The surface this nanobody covered on ribosomal protein uL14c, from Helicosporidium sp. subsp. Simulium jonesii, was a patch of strands bordered by loops. Methionine, isoleucine, leucine and valine side chains shared it with arginines and lysines.

The target sequence: MIQAQTILQVADNTGAKEIMCIRVLRGSSKKGARVGDIIVAVVKKTKKQTSVKKSEIVRAVIVRTRTTIHRANGMHLKFNENAAVLVTKELHPKGTRLFGPIPYECSEAGLNSIISLAPYII

The starting nanobody (VHH): EVQLVESGGGLVQPGGSLTLSCAASGFTSDIIVTAWYRQAPGKKRELVAFITDDGNIYYMDSVKGRFTISRDNAKNSVYLQMNSLRAEDTAVYYCAAILLYKEGLSWGQGTLVTVSS

The two are predicted to dock like this:
Amino acid sequence: MIQAQTILQVADNTGAKEIMCIRVLRGSSKKGARVGDIIVAVVKKTKKQTSVKKSEIVRAVIVRTRTTIHRANGMHLKFNENAAVLVTKELHPKGTRLFGPIPYECSEAGLNSIISLAPYII
Amino acid sequence: EVQLVESGGGLVQPGGSLTLSCAASGFTSDIIVTAWYRQAPGKKRELVAFITDDGNIYYMDSVKGRFTISRDNAKNSVYLQMNSLRAEDTAVYYCAAILLYKEGLSWGQGTLVTVSS
């Protein structure tokens, strides 16, 4: 589960590399956030010469977690990283390209902008 | 909209203490995070501490155990108690707020803290 002070990798081309969760804005769990949930975070690491700056406060959608996802069909899904995509307050991606697989749980969370940019939905 | 006013800065000797205040006015019910940033001369602005509307608190490593952030909801104010001050803590300190439905940060004008003999 993603909670305050959890570090996430950024899975888009905004230039941010790592963010730290500050606040869960829209969480589906009592003590943390999971895939499809929305957080406020601070940028901890960036690529050189990027529009997104270290210490900047951003909104992000969680797209992958190390925590296991249990699907109704009996499938168990987990990732080897915690990852998020930066978004505006209207939940539109800040980047133009997303990296890696996006679980369909994001579609169930009403995140159509994220789904439309996903390279793979699993 | 939200206005933030910092106060409490000043000159203090190393090892001394100061309490900074950040008073918020306007549509304060939309504030989800209040943060303190600081900017030393010639350096980039850095996050010092924050407190969320649901009570989560963060401190940067160099201030842990020396600084305490707190909130008084009745006064719409956030405080930063700074103890055991060092010369490296010299900076302009800014209060900033994150609003639920607004992009970006709302900033105060800053208050100067100088730690010097």
């Amino acid at each position: 589960m993603i909670q305050a002070q959890t570090i996430l990798q950024v899975a888009d081309n905004t230039g941010a590399k790592e963010i730290m969760c500050i606040r869960v804005l829209r969480g589906s769990s009592k003590k943390g956030a999971r895939v499809g949930d929305i957080i406020v975070a601070v940028v901890k690491k960036t690529k050189k010469q990027t529009s997104v700056k270290k210490s900047e406060i951003v909104r992000a959608v969680i797209v992958r977690t190390r925590t296991t996802i249990h699907r109704a069909n009996g499938m168990h899904l987990k990732f080897n990283e915690n990852a998020a995509v930066l978004v505006t307050k209207e939940l539109h991606p800040k980047g133009t390209r997303l990296f890696g697989p996006i679980p369909y749980e994001c579609s169930e969370a009403g995140l159509n902008s994220i789904i439309s940019l996903a390279p793979y939905i699993i | 909209e939200v206005q933030l006013v910092e106060s409490g800065g000043g000159l203090v000797q190393p090892g001394g203490s100061l309490t900074l205040s950040c008073a918020a006015s306007g549509f304060t019910s939309d504030i989800i995070v209040t943060a303190w940033y600081r900017q030393a001369p010639g350096k980039k602005r850095e996050l010092v501490a924050f407190i969320t509307d649901d009570g989560n608190i963060y401190y940067m490593d160099s201030v842990k155990g020396r600084f305490t952030i707190s909130r008084d909801n009745a006064k719409n104010s956030v405080y930063l108690q700074m103890n055991s001050l060092r010369a490296e803590d010299t900076a302009v300190y800014y209060c900033a707020a994150i609003l639920l439905y607004k992009e970006g940060l709302s900033w105060g004008q800053g208050t100067l803290v100088t730690v010097s003999s």

Every structure and binding outcome here was computed, with no affinity measurement behind it. Residues are numbered sequentially along each chain, not by an antibody scheme.

In the starting model, the binder's CDR2 lay over target M20, I22 and R23, while its CDR3 reached target I57, R59 and K89. Each step put one mutation into the template, meaning the best design so far.

The first step was F50->I, in CDR2. All told, this variant was predicted to bind the target more weakly. The phenylalanine had rested against target M20 and I22, whereas the isoleucine met I22 and I57 in a shifted pose. New contacts formed, but binder Y37 lost its hydrogen bond to the target S55 backbone, and binder L47 left target V42. The broad ring probably seated the binder in a way that a smaller, branched side chain could not. F50 stayed.

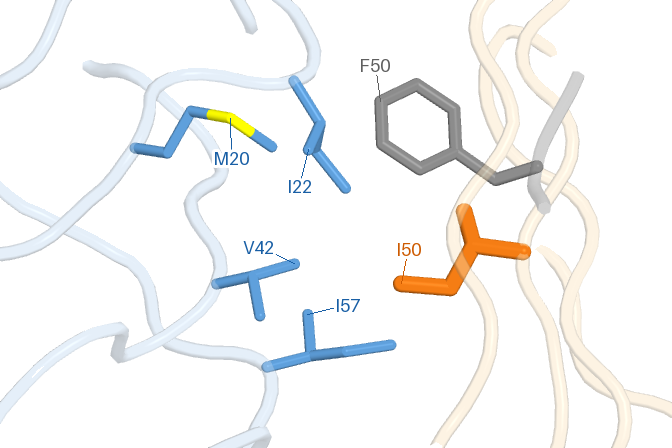
F50->I, with the binder's old side chain in gray, its new one in orange, and target M20, I22, V42 and I57 in blue. The close-ups each come from a single predicted structure, whose polar contacts are dashed; a bond that most other predictions lack is treated as absent in the text.

With E103->Q in CDR3, the binder's modelled hold on the target loosened slightly. The glutamate had made a hydrogen bond to the backbone of target K89 and a salt bridge with target K94. Glutamine kept the hydrogen bond and leaned on K89, but had no charge for the salt bridge, which may account for the small cost. The template kept E103.

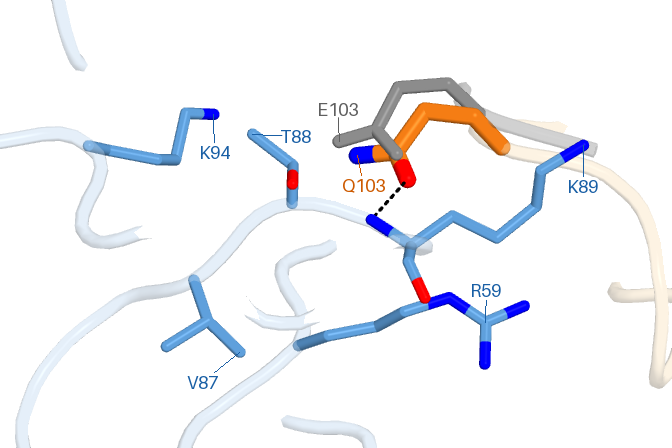
E103->Q beside target T88, K89 and K94.

The K102->R variant, also in CDR3, was no different from the template in predicted binding. The lysine had only grazed target R59 and K89. The arginine version hydrogen-bonded to R59 through its backbone, and a few contacts changed elsewhere. One long, positive side chain seemed as suitable as the other, and the mutation was not carried forward.

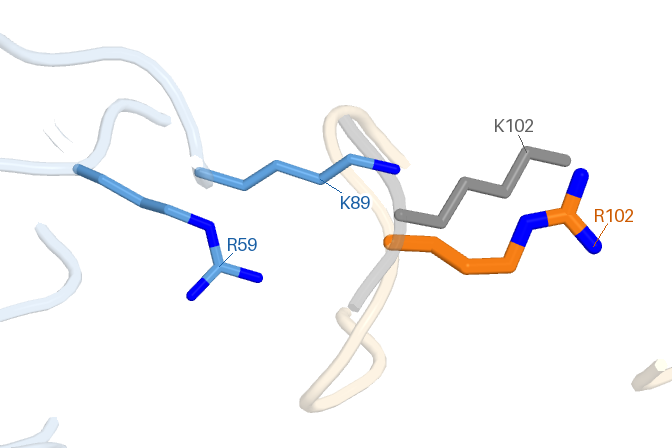
K102->R with target R59 and K89.

D53->Y in the binder's CDR2, when compared with the template, produced far looser predicted binding. The aspartate had formed a salt bridge with target R23, as had its neighbor, binder D54. The tyrosine variant could not be placed reliably on the target, so its contacts were unknown. Losing the charge, adding a bulky ring, or both could have been responsible. D53 remained.

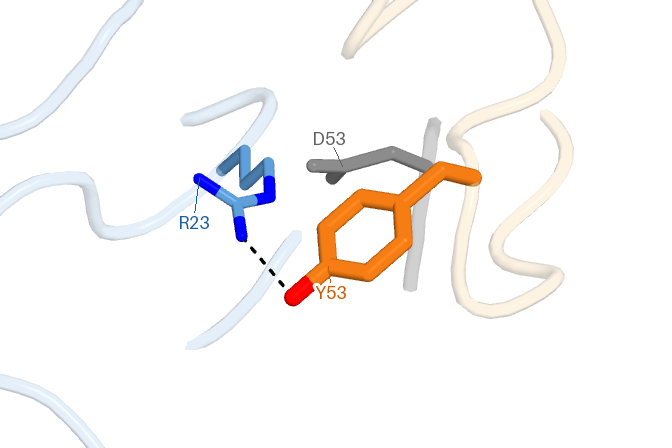
D53->Y next to target R23.

The next step was Y58->F, in CDR2. All told, this variant was expected to bind slightly more weakly. Both rings lay against target M20, and they differed only by a hydroxyl. Elsewhere, binder L47 and T52 lost touch with target V42 and I22, while binder E103 picked up target T88. The local contacts offered no clear explanation, and the template was left alone.

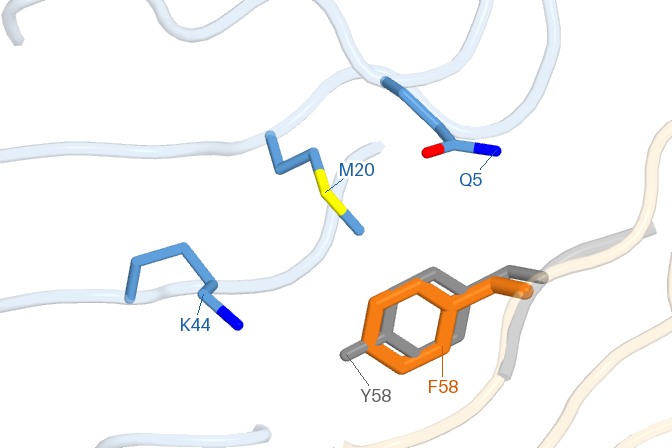
Y58->F among target Q5, M20 and K44.

With L100->R in CDR3, the computed hold on the target was essentially unchanged. The hydrogen bond from this position to target R59 came from the backbone, so it survived the swap. The arginine brought a positive charge close to target R23, apparently at little net cost. The leucine was retained.

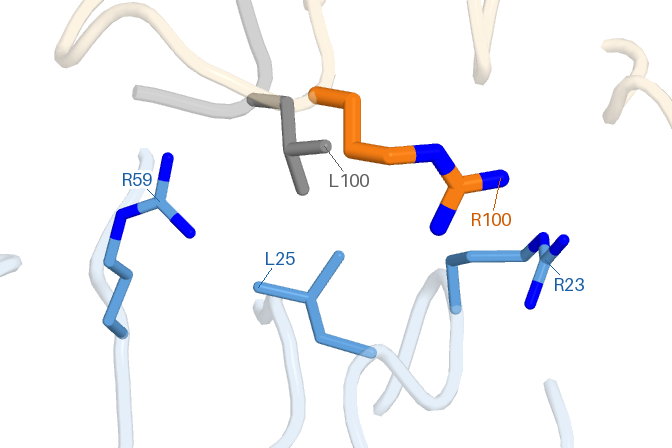
L100->R with target R23, L25 and R59.

The Y58->G variant was a stronger predicted binder than the template. Glycine gave up the ring's contact with target M20 and made no lasting one of its own, and binder I57 lost its backbone hydrogen bond to target Q5. In exchange, binder N56 hydrogen-bonded to the target I22 backbone, binder I32 settled on target L25, and binder E103 met target T88. Removing the ring, which phenylalanine had preserved, may have given CDR2 the room or flexibility to sit better. This variant became the template.

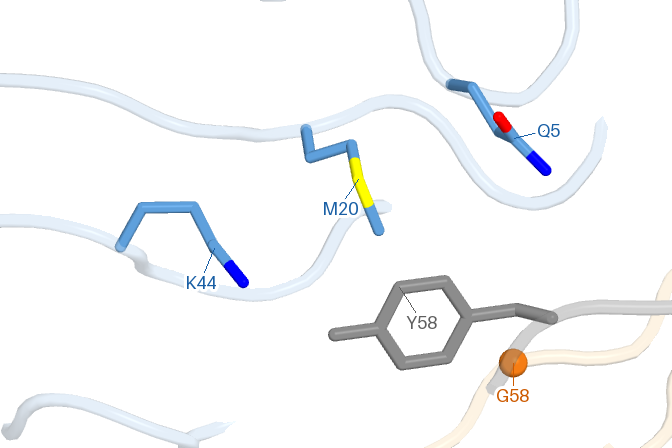
Y58->G among target Q5, M20 and K44.

I32->E in CDR1, when compared with this new template, produced far looser binding in the prediction. The isoleucine had been lying against target L25, and no dependable pose emerged for the glutamate variant. A plausible reason was the cost of stripping water from a carboxylate to set it against a leucine, even with target arginines in the area. The mutation was dropped.

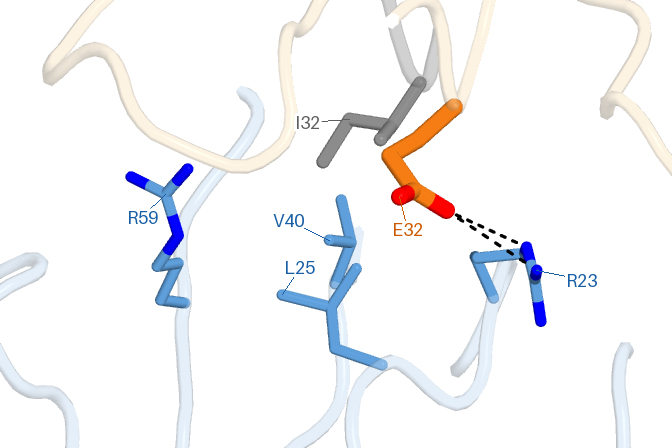
I32->E with target R23, L25, V40 and R59.

I32->L followed at the same position. All told, the variant was predicted to bind a little more weakly. Leucine still reached target L25, and binder L47 gained a contact with target S55, but the hydrogen bond from binder N56 to the target I22 backbone disappeared. Hydrophobic character seemed to matter most here, with isoleucine's shape a modest refinement. I32 stayed.

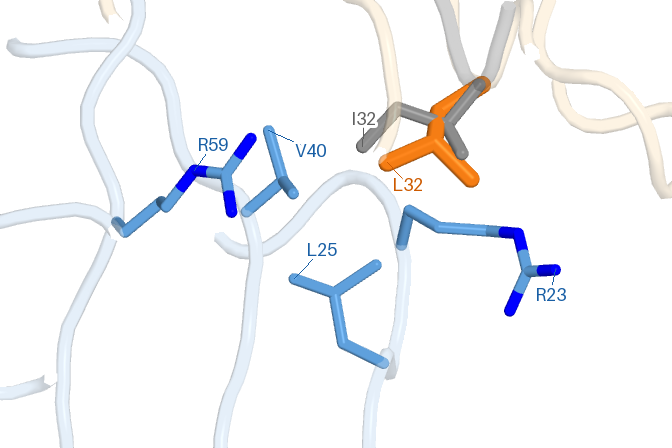
I32->L with target R23, L25, V40 and R59.

With I98->N in CDR3, the binder's predicted hold tightened. Isoleucine and asparagine both sat against target I57, and nothing changed elsewhere, so the contacts did not explain the gain. A side chain with a polar group may simply have been more comfortable near target R59. N98 joined G58 in the template.

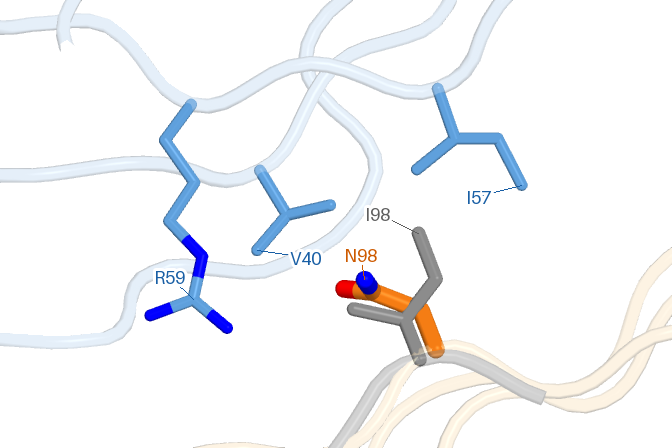
I98->N beside target V40, I57 and R59.

The N98->D variant was, by computation, a stronger binder than that template. Aspartate, nearly the same shape as asparagine, kept the contact with target I57 and added salt bridges to target R59 and K89. The backbones of binder L99 and K102 also hydrogen-bonded to K89, although binder E103 stopped leaning on it, and binder V33 reached target I57. The new charge probably helped draw CDR3 and this basic patch together. D98 was carried forward.

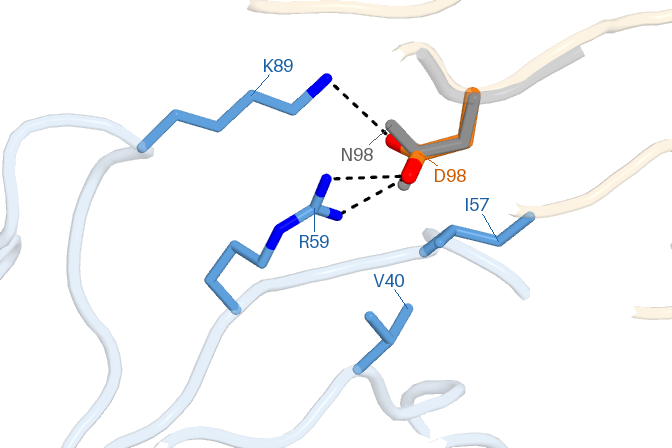
N98->D beside target V40, I57, R59 and K89.

D98->Y, when compared with the template, produced about equivalent predicted binding. The salt bridges went, as did the backbone hydrogen bonds from binder L99 and K102 to target K89. Instead, the tyrosine spread across target V40, I57 and R59 and hydrogen-bonded to R59. Broader packing appeared to make up for the lost charge, so two very different side chains could serve the same spot. The template kept D98.

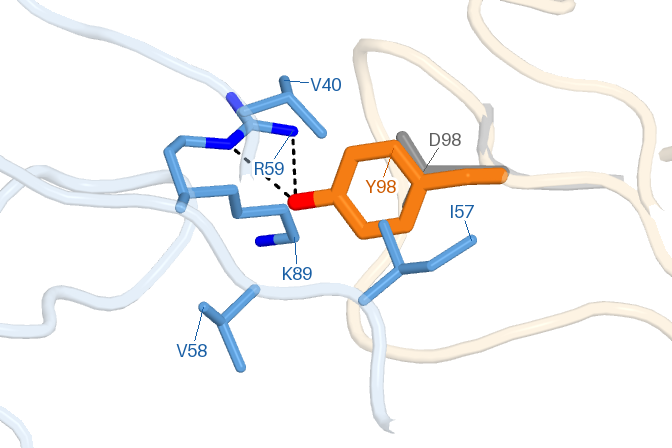
D98->Y beside target V40, I57, R59 and K89.

Then came V33->W, in CDR1. All told, this variant was modelled as binding far more weakly. Valine had touched both target I22 and I57, and tryptophan kept only I57. Binder F50 and L47 left target M20 and V42 for that same isoleucine, binder Y37 lost its hydrogen bond to target S55, and binder K44 ended up near the like charge of target K53. The large indole probably did not fit and displaced its neighbors. V33 remained.

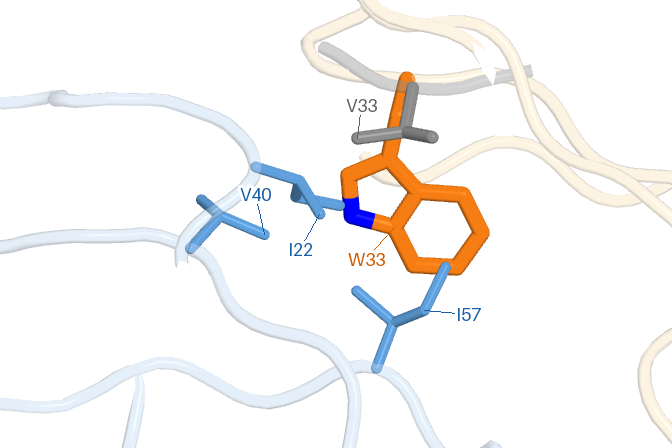
V33->W with target I22, V40 and I57.

With K102->R, now tried on the template carrying G58 and D98, the predicted hold was much the same. Both residues hydrogen-bonded to target K89 through the backbone, which was probably why the choice of side chain mattered little. Binder E103 regained its packing against K89 without evident benefit, and K102 stayed.

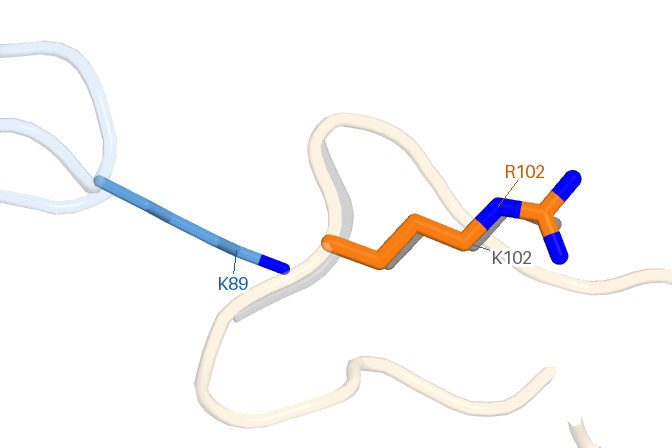
K102->R next to target K89.

The E103->D variant was about level with the template in computed binding. Glutamate had touched target T88 and hydrogen-bonded to the target K89 backbone. The shorter aspartate did neither and sat near the negative charge of target E90, while binder V33 lost target I57. These contacts did not explain the even result, though by this stage E103 had no salt bridge with target K94 to lose. The mutation was not adopted.

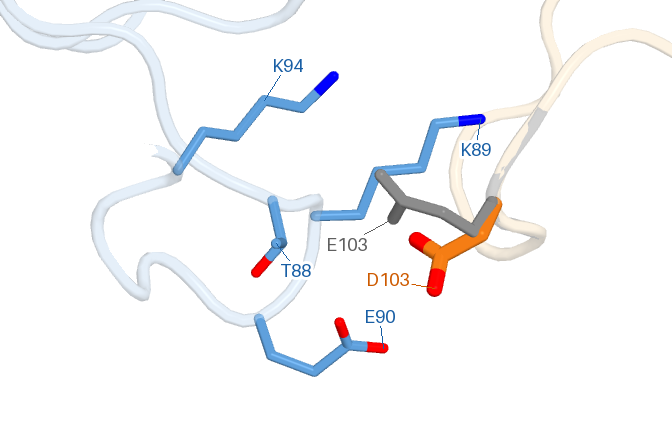
E103->D among target T88, K89, E90 and K94.

L100->R, when compared with the current template, produced equivalent predicted binding. The leucine now lay against target L25. Arginine gave that up and again approached the like-charged target R23, while binder E103 gained packing against target K89. The position seemed to tolerate this swap in both backgrounds, and L100 was kept.

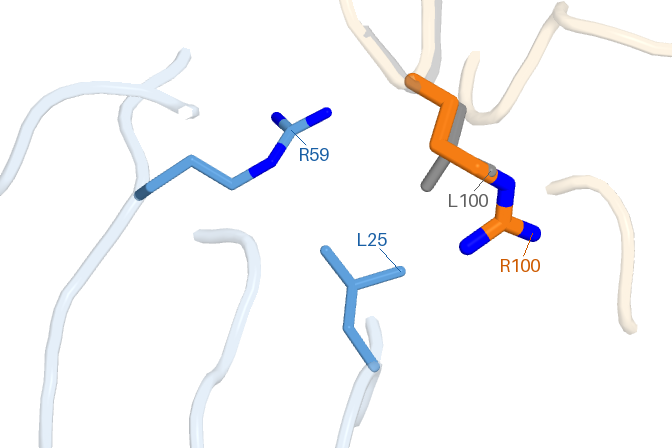
L100->R with target L25 and R59.

The best design overall was Y58->G/I98->D, with position 98 reached by way of asparagine. It was predicted to bind far more strongly than the starting nanobody, and its interface was modelled with confidence.

The final sequence: EVQLVESGGGLVQPGGSLTLSCAASGFTSDIIVTAWYRQAPGKKRELVAFITDDGNIGYMDSVKGRFTISRDNAKNSVYLQMNSLRAEDTAVYYCAADLLYKEGLSWGQGTLVTVSS

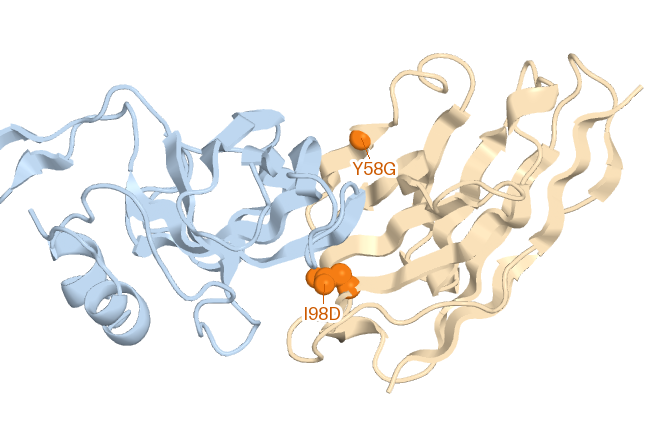
The final complex, with the target in pale blue, the binder in pale orange, and the Y58->G/I98->D positions as orange spheres.

For this target, the predictions favored hydrophobic side chains sized to fit its strands: binder F50 on target M20 and I22, a small V33 against target I22 and I57, and I32 on target L25. Around them, they favored acids facing basic residues, with binder D53 and D54 at target R23 and binder D98 at target R59 and K89, although tyrosine served about as well at 98. Glycine did better than either ring tried at binder position 58. Framework residues Y37 and L47 also met the target but were never mutated.

The tested swaps at binder positions 100, 102 and 103 made little or no predicted difference. The changes the predictions argued against most were tryptophan's bulk at 33, a negative charge at 32 and a ring in place of the acid at 53, followed by the loss of the aromatic ring at 50.